Scientist: How does a nanobody grip a mostly helical surface that mixes greasy side chains, glycines and charged groups? The target is a DUF1311 domain-containing protein from Alphaproteobacteria, and both chains are numbered sequentially, without antibody numbering.

Target: MKRLAFLIAAMLATVTVAHAQQIPRYDAAAYCRQISDTGGGSAVVYNGCMDMEQNAYNKRKPQWPSLPAKTRAYCDSLARMGGGGSYTVLDGCIDMEIGAVGSTPALALEWQGTYL

Starting nanobody: QVQLVESGGGLVQAGGSLRLSCTASGYTSSIVLMAWYRQAPGKERELVAAIFSRNFTAYADSVKGRFTISRDNTKNTVSLQMDSLKPEDTAVYYCNAITFNARTGEFGAFWGQGTQVTVSS

A model of the two together, with the target as the first chain:
């Protein structure tokens, strides 16, 4: 009982640490439903949003463990602000933190100046 | 308040082309996507095309291969190139922008006044 409970607790602690090193899990479907519902309720918009979310996830998943801890915490917090969370918001935040001197995150300047 | 101004509509014969433009101004939040919708008489408004960040695009099946949505990096302008036009494309075309404030979690929607496209047979 105590030895088995200790082993289970040790396994749970190990799993918790590994999850802190894994890219966060967002309900991107909820985020994309909010975007499509805010506009015209279009399934085409929803599906396009989901494709963009999948692309951002695939890009950042392998990179996530190598990011600075402050970058991970800040960008995860920002990405969770709307709907079920957004990998596109996460991706834009990470770009700002590691890649672009003088650039604003993709949410603002990418849509106004670079990528509208 | 985001303001959207459409231009480029008109009358064209079937098989012809038109280019619609939409210029956005007055941003207070980030624009997540810009899109074109259309509404024909007696029909519900439908999505035509959308453009997201990093030039991701989405199209209604009825316009794929004929219409191209794009943006002009220098003018905050989104365009819809419409080729091989059909009488069924006759509608009022509306520009749409969806905004999202990542700091507050707020979404918004903004619409242009609409521009008429008429395709004669």
């Amino acid at each position: 009982m105590k030895r088995l409970a200790f082993l289970i607790a040790a396994m749970l602690a190990t799993v918790t640490v590994a999850h802190a090193q894994q890219i966060p899990r967002y309900d991107a479907a909820a985020y994309c439903r909010q975007i499509s519902d805010t506009g015209g309720g279009s399934a085409v918009v929803y599906n396009g949003c989901m494709d963009m979310e999948q692309n951002a996830y695939n890009k950042r998943k392998p990179q996530w463990p190598s990011l600075p801890a402050k970058t991970r915490a800040y960008c995860d917090s920002l990405a969770r602000m709307g709907g079920g969370g957004s990998y596109t918001v996460l991706d834009g935040c990470i770009d700002m933190e590691i890649g672009a001197v003088g650039s604003t995150p993709a949410l603002a300047l990418e849509w106004q100046g670079t990528y509208l | 308040q985001v303001q959207l101004v459409e231009s480029g509509g008109g009358l064209v014969q079937a098989g012809g082309s038109l280019r619609l433009s939409c210029t956005a101004s007055g941003y207070t939040s980030s624009i997540v996507l810009m899109a074109w919708y259309r509404q024909a008489p007696g029909k519900e408004r439908e999505l035509v095309a959308a453009i997201f960040s990093r030039n991701f695009t989405a199209y209604a099946d009825s316009v794929k291969g004929r219409f191209t949505i794009s943006r002009d990096n220098t003018k905050n302008t989104v365009s819809l190139q419409m080729d091989s036009l059909k009488p069924e494309d006759t509608a009022v075309y509306y520009c749409n922008a969806i905004t999202f404030n990542a700091r507050t979690g707020e979404f918004g929607a903004f619409w242009g006044q609409g521009t008429q496209v008429t395709v004669s047979s």

Colleague: It has to cover the greasy patches without crowding them or stranding a charge. Every structure and outcome here is computed, and nothing was measured. Each round starts from the running best, and its substitutions carry forward only if it does better.

Scientist: The first round makes the binder substitutions S53->H in CDR2 and I98->F in CDR3. S53 rests on target W111, and I98 on target T38 and G39. Would you expect these to help engagement?

Colleague: No, they should hinder it severely, and no reliable pose is predicted. Either ring may crowd its site.

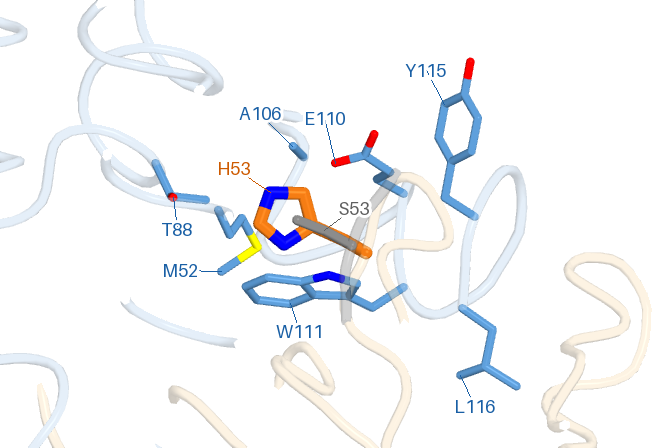
S53->H laid onto the earlier pose near target M52, T88 and W111, with the old side chain gray, the new orange and target residues blue. Here and below, any dashes link polar atoms that lie close in one sampled model; only those that persist from model to model count as bonds in the text.

Scientist: Next come Y59->K in CDR2 and A109->Q in CDR3. Y59 grazes target V44, and A109 sits against target T38. Is this a predicted gain of binding?

Colleague: No, a large predicted loss, with no dependable pose. Glutamine may not fit where alanine did, though the lysine could also be responsible.

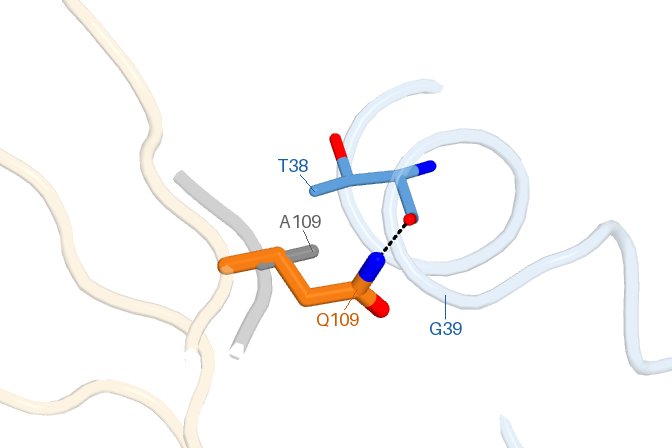
A109->Q beside target T38 and G39.

Scientist: Now R54->N and N55->I, both in CDR2. R54 forms salt bridges with target D91 and D95, near target K59, while binder N55 has no stable contact. Is weaker binding predicted?

Colleague: Yes, much weaker binding is predicted. Neither new residue holds the target, and the pose shifts. Losing the salt bridges is the likely cost, since asparagine is short and neutral.

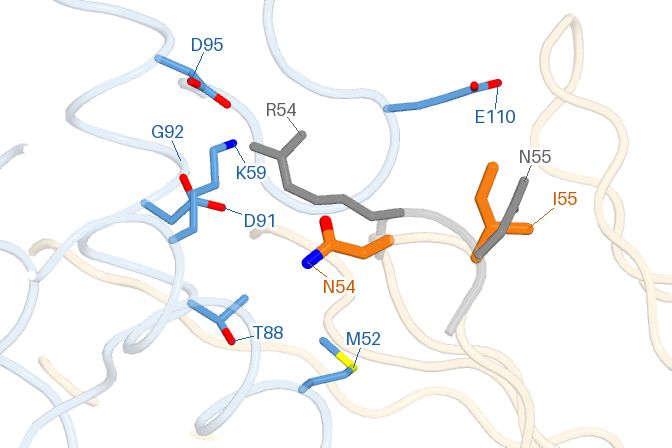
R54->N and N55->I, with target K59, D91 and D95.

Scientist: Take L33->Y in CDR1 with G105->A in CDR3. L33 brushes target I35 and V45, and G105 brushes target M81 and G82. Would these compromise the modelled hold?

Colleague: Yes, probably badly, as the prediction finds no convincing pose. Tyrosine may be too bulky there, though the alanine is not tested alone.

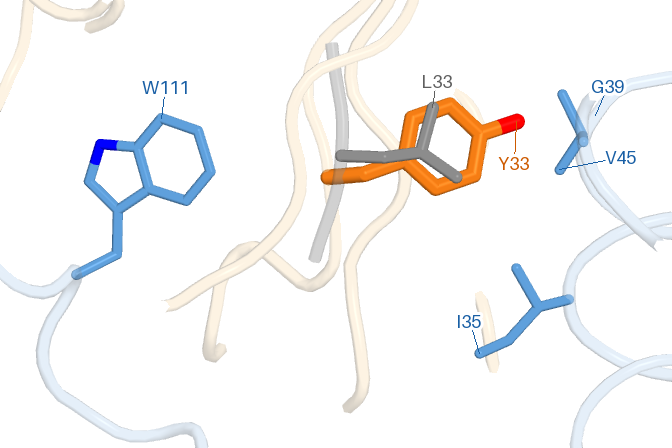
L33->Y near target I35 and V45.

Scientist: What about Y59->D with A102->R in CDR3? Y59 has its light contact with target V44, and A102 leans on target L78. Does this outperform the running best?

Colleague: It does in the prediction, so both substitutions carry forward. D59 still grazes V44, and R102 still packs on L78, as arginine's long hydrocarbon stem allows. The pose shifts, bringing binder F56 onto target G48 and off target N55. These contacts don't clearly explain the gain.

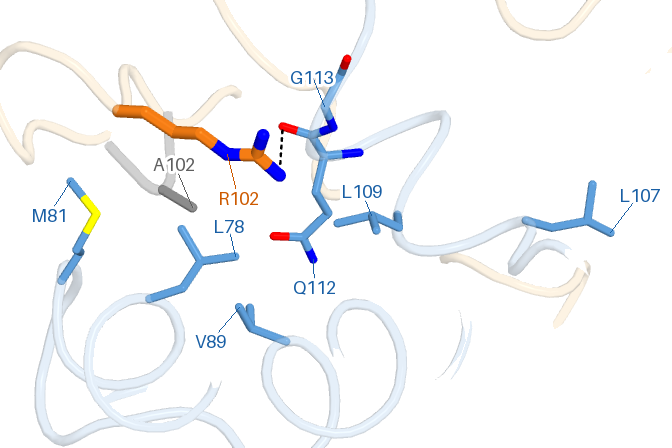
A102->R near target L78 and M81.

Scientist: Then G26->R and L33->F, in CDR1. G26 has no lasting contact, and L33 skims target I35 and V45. Has computed binding improved?

Colleague: No, predicted binding declines steeply, leaving no trustworthy pose. A second failure with a ring at 33 suggests limited room, although replacing G26 might also disturb the loop.

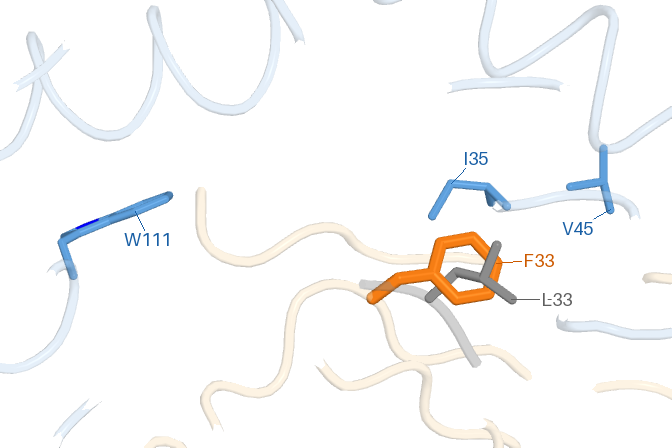
L33->F near target I35 and V45.

Scientist: Consider F52->L with R54->N, in CDR2. F52 lies across target V45, G48, C49 and M52, and R54 pairs with target D91 and D95. Should these help?

Colleague: No, they are expected to greatly hinder engagement, and no clear pose emerges. Asparagine at 54 already featured in a large loss, so this says little about leucine itself.

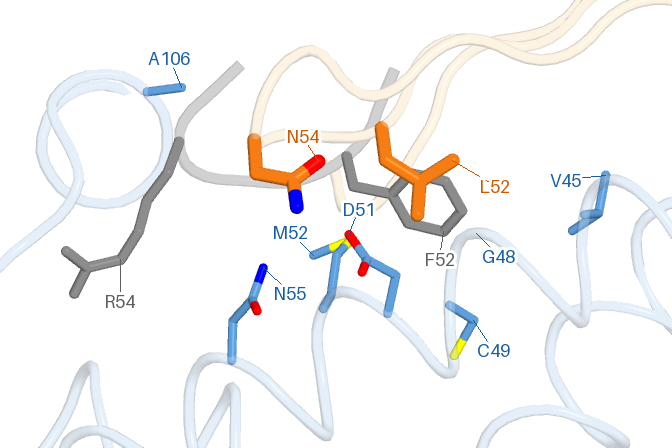
F52->L and R54->N, with target V45, G48, C49 and M52.

Scientist: In CDR3, try I98->V and F107->W. I98 touches target T38, and F107 nestles among target Y31, Q34, I35, T38 and G82. Does this count as a gain?

Colleague: Yes, a predicted gain, and both are kept. V98 retains T38. W107 gives up T38, keeps the other contacts and hydrogen-bonds to the G82 backbone, which phenylalanine's ring cannot do. That bond may help, but the pose also shifts, settling binder L33 onto target I35, so the credit is uncertain.

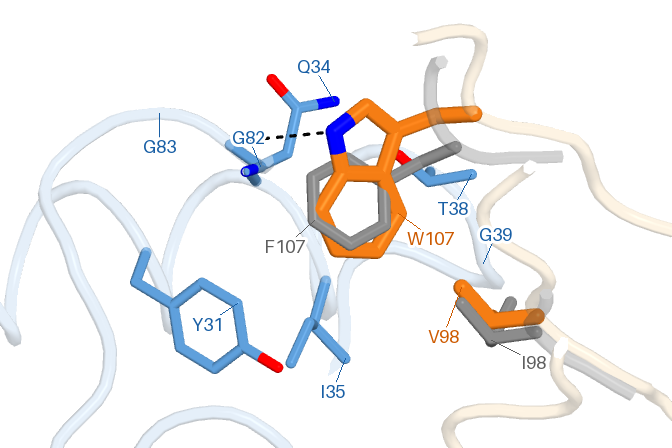
F107->W and I98->V, with target Y31, Q34, I35, T38 and G82.

Scientist: Next are F56->W in CDR2 and G105->L. F56 covers target G48, D51 and M52, while G105 now has no steady contact. Is this variant predicted to bind less well?

Colleague: No, better binding is predicted, and this becomes the running best. W56 hydrogen-bonds to the G48 backbone and packs on target D51, M52 and N55. L105 reaches target M81. A ring NH meeting exposed backbone and a leucine meeting methionine are both plausible contributors.

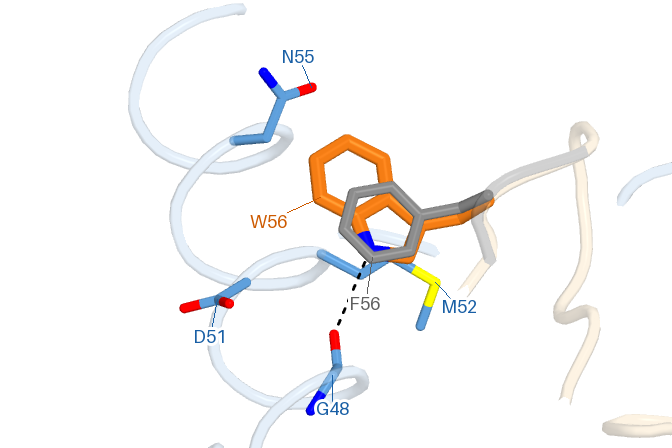
F56->W beside target G48, D51, M52 and N55.

Scientist: Now S53->D and R54->K. S53 just reaches target M52 and T88, and R54 bridges to target D91 and D95. Would these loosen the modelled hold?

Colleague: Unlikely; the predicted hold stays about the same. D53 makes no steady contact, while K54 preserves both salt bridges. A long, positive side chain seems to be what those aspartates need.

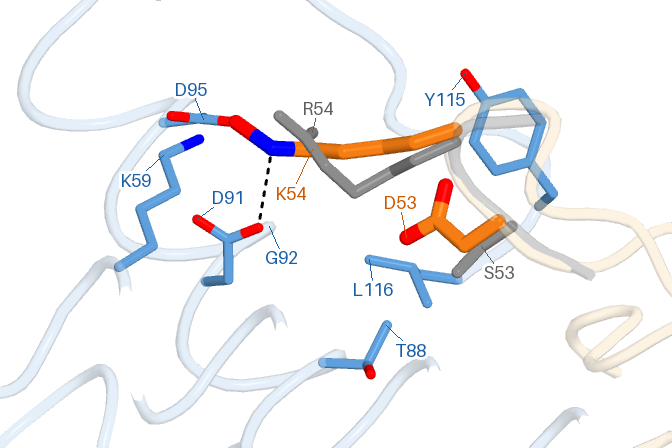
R54->K and S53->D, with target K59, T88, D91 and D95.

Scientist: How about S53->V with L105->F? S53 skims target M52 and T88, and L105 rests on target M81. Is this ahead of the running best?

Colleague: No, predicted performance is on par. V53 touches just as lightly, and F105 also packs on M81, which apparently accepts either greasy partner.

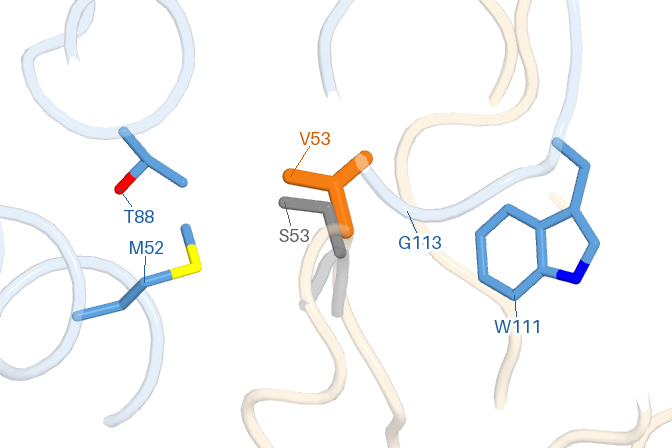
S53->V near target M52 and T88.

Scientist: Then Y27->F in CDR1 with W56->P. Y27 now has no stable contact. W56 bonds to the target G48 backbone and covers D51, M52 and N55. Is binding expected to improve?

Colleague: No, it is predicted to decline. F27 gains nothing, and P56 keeps only M52. Proline lacks both the broad ring and the hydrogen-bond donor, which probably accounts for the drop.

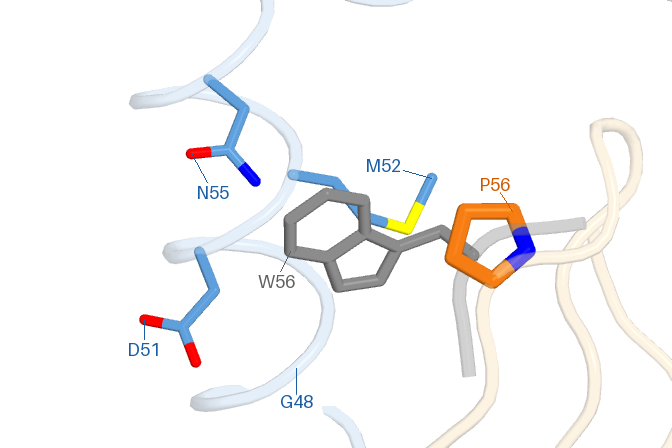
W56->P beside target G48, D51, M52 and N55.

Scientist: Take I31->A in CDR1 with F52->S. Binder I31 makes a backbone-to-backbone hydrogen bond with target G113, and F52 spans target V45, G48, C49 and M52. Would you expect them to help?

Colleague: No, engagement should suffer greatly, with no credible pose predicted. Alanine could still make a backbone bond, so suspicion falls more on serine, which would leave a greasy patch uncovered.

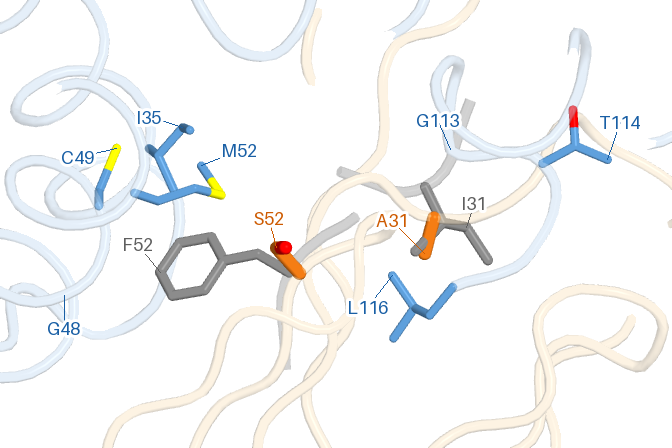
F52->S and I31->A laid onto the earlier pose, with target G48, C49, M52 and G113.

Scientist: Next, S53->I with F100->T in CDR3. S53 grazes target M52 and T88, and F100 lies on target M81 and G82. Is that a gain?

Colleague: No, predicted binding is neutral. I53 packs on target T88 and V89, while T100 loses steady contact. The two may offset each other, or neither may matter much.

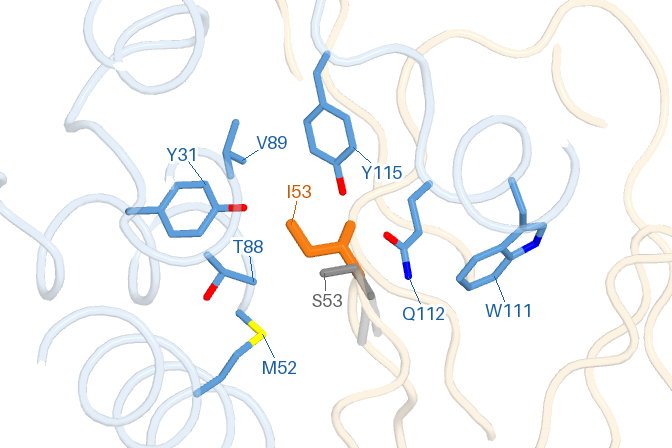
S53->I near target M52, T88 and V89.

Scientist: Now R54->W and W107->R. R54 pairs with target D91 and D95, and W107 sits against target Y31, Q34, I35 and G82. Would the predicted binding be weaker?

Colleague: Yes, it is predicted to be far weaker, with no reliable pose. The swap takes the positive charge away from the aspartates and puts one at a largely nonpolar site. Either could be enough.

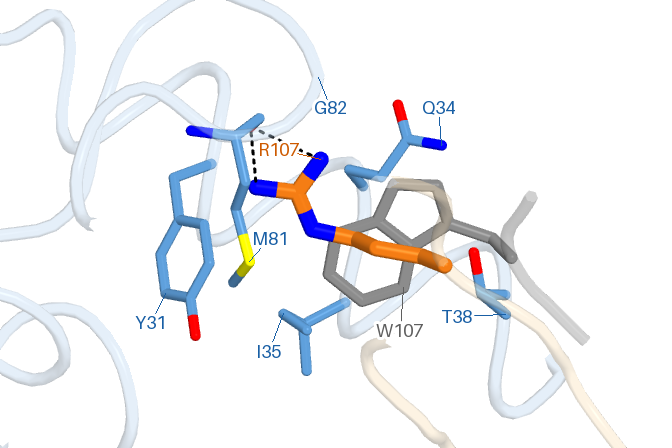
W107->R among target Y31, Q34, I35 and G82.

Scientist: What of M34->N in CDR1 with W107->F? Binder M34 now has no steady contact, while W107 has its packing and its bond to target G82. Is the modelled hold compromised?

Colleague: Yes, it is predicted to weaken. N34 makes no steady contact. F107 keeps the packing and regains target T38 but lacks the hydrogen bond, and binder L33 leaves target I35 and V45. This fits a preference for tryptophan, though N34 may contribute.

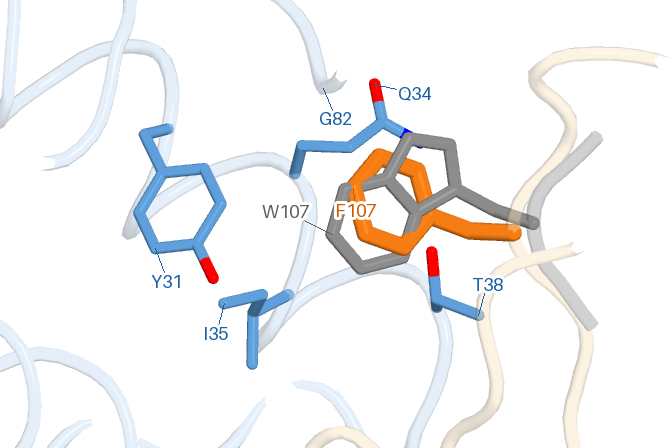
W107->F among target Y31, Q34, I35, T38 and G82.

Scientist: Consider F52->Y with G108->S in CDR3. F52 covers target V45, G48, C49 and M52, and G108 brushes target T38. Does this beat the running best?

Colleague: No, they are predicted to be level. Y52 keeps the packing and adds hydrogen bonds to the V45 and C49 backbone, while S108 still only brushes T38. The ring seems to matter more than the hydroxyl.

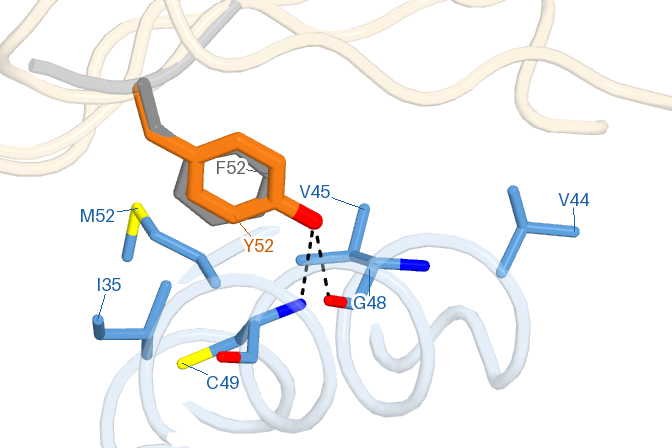
F52->Y beside target V45, G48, C49 and M52.

Scientist: Then F52->V with R102->Y. F52 has those same contacts, and R102 lies along target L78 and M81. Has computed binding improved?

Colleague: No, it falls sharply in the prediction, and no pose is dependable. Every variant without a ring at 52 has fared this way, though always with a second substitution, so Y102 is not cleared.

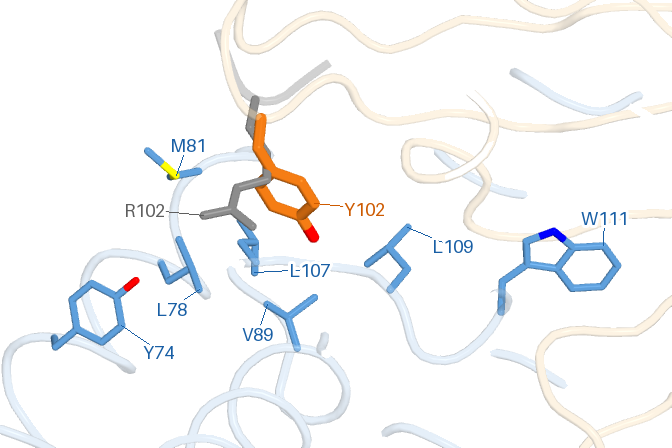
R102->Y near target L78 and M81.

Scientist: Now Y27->R and F100->Y. Y27 has no stable contact, and F100 rests on target M81 and G82. Should these help engagement?

Colleague: No, predicted engagement is essentially unchanged. R27 finds no partner, and Y100 packs as phenylalanine did. Binder R102 gains a hydrogen bond to the target L78 backbone while W107 loses its bond to G82, perhaps an even trade.

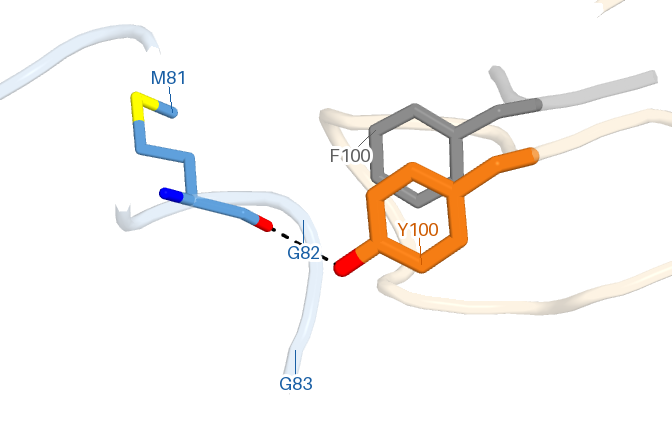
F100->Y beside target M81 and G82.

Scientist: Which design comes out best overall?

Colleague: The one from round nine, carrying F56->W, Y59->D, I98->V, A102->R, G105->L and F107->W. It is predicted to bind far better than the start, with a confidently modelled interface.

Final nanobody: QVQLVESGGGLVQAGGSLRLSCTASGYTSSIVLMAWYRQAPGKERELVAAIFSRNWTADADSVKGRFTISRDNTKNTVSLQMDSLKPEDTAVYYCNAVTFNRRTLEWGAFWGQGTQVTVSS

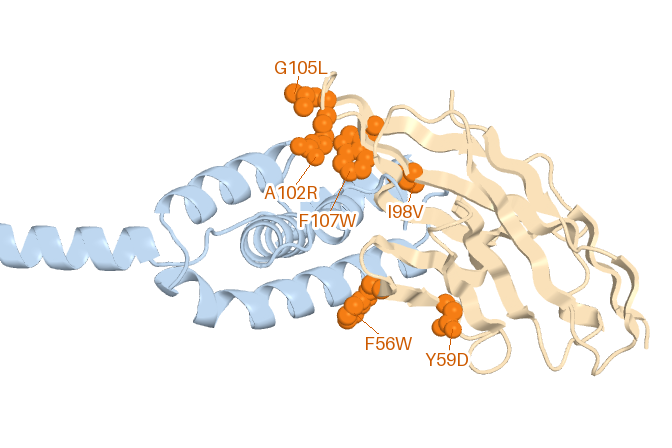
The whole final complex, with the target pale blue, the binder pale orange and side chains that differ from the start as orange spheres.

Scientist: So what does this target want from a binder?

Colleague: The predictions favor an aromatic ring at binder 52 over target V45, G48, C49 and M52, and arginine or lysine at 54 facing target D91 and D95. They favor tryptophans at 56 and 107, which combine broad packing with hydrogen bonds to the backbone of target G48 and G82. Leucine or phenylalanine at 105 suits target M81. Positions 27, 53 and 100 look more forgiving.

They disfavor losing the ring at 52 or the charge at 54, proline at 56, arginine at 107 and, less certainly, rings at 33 or 98 and a longer side chain at 109. Since the substitutions came in pairs, each of these preferences is an inference.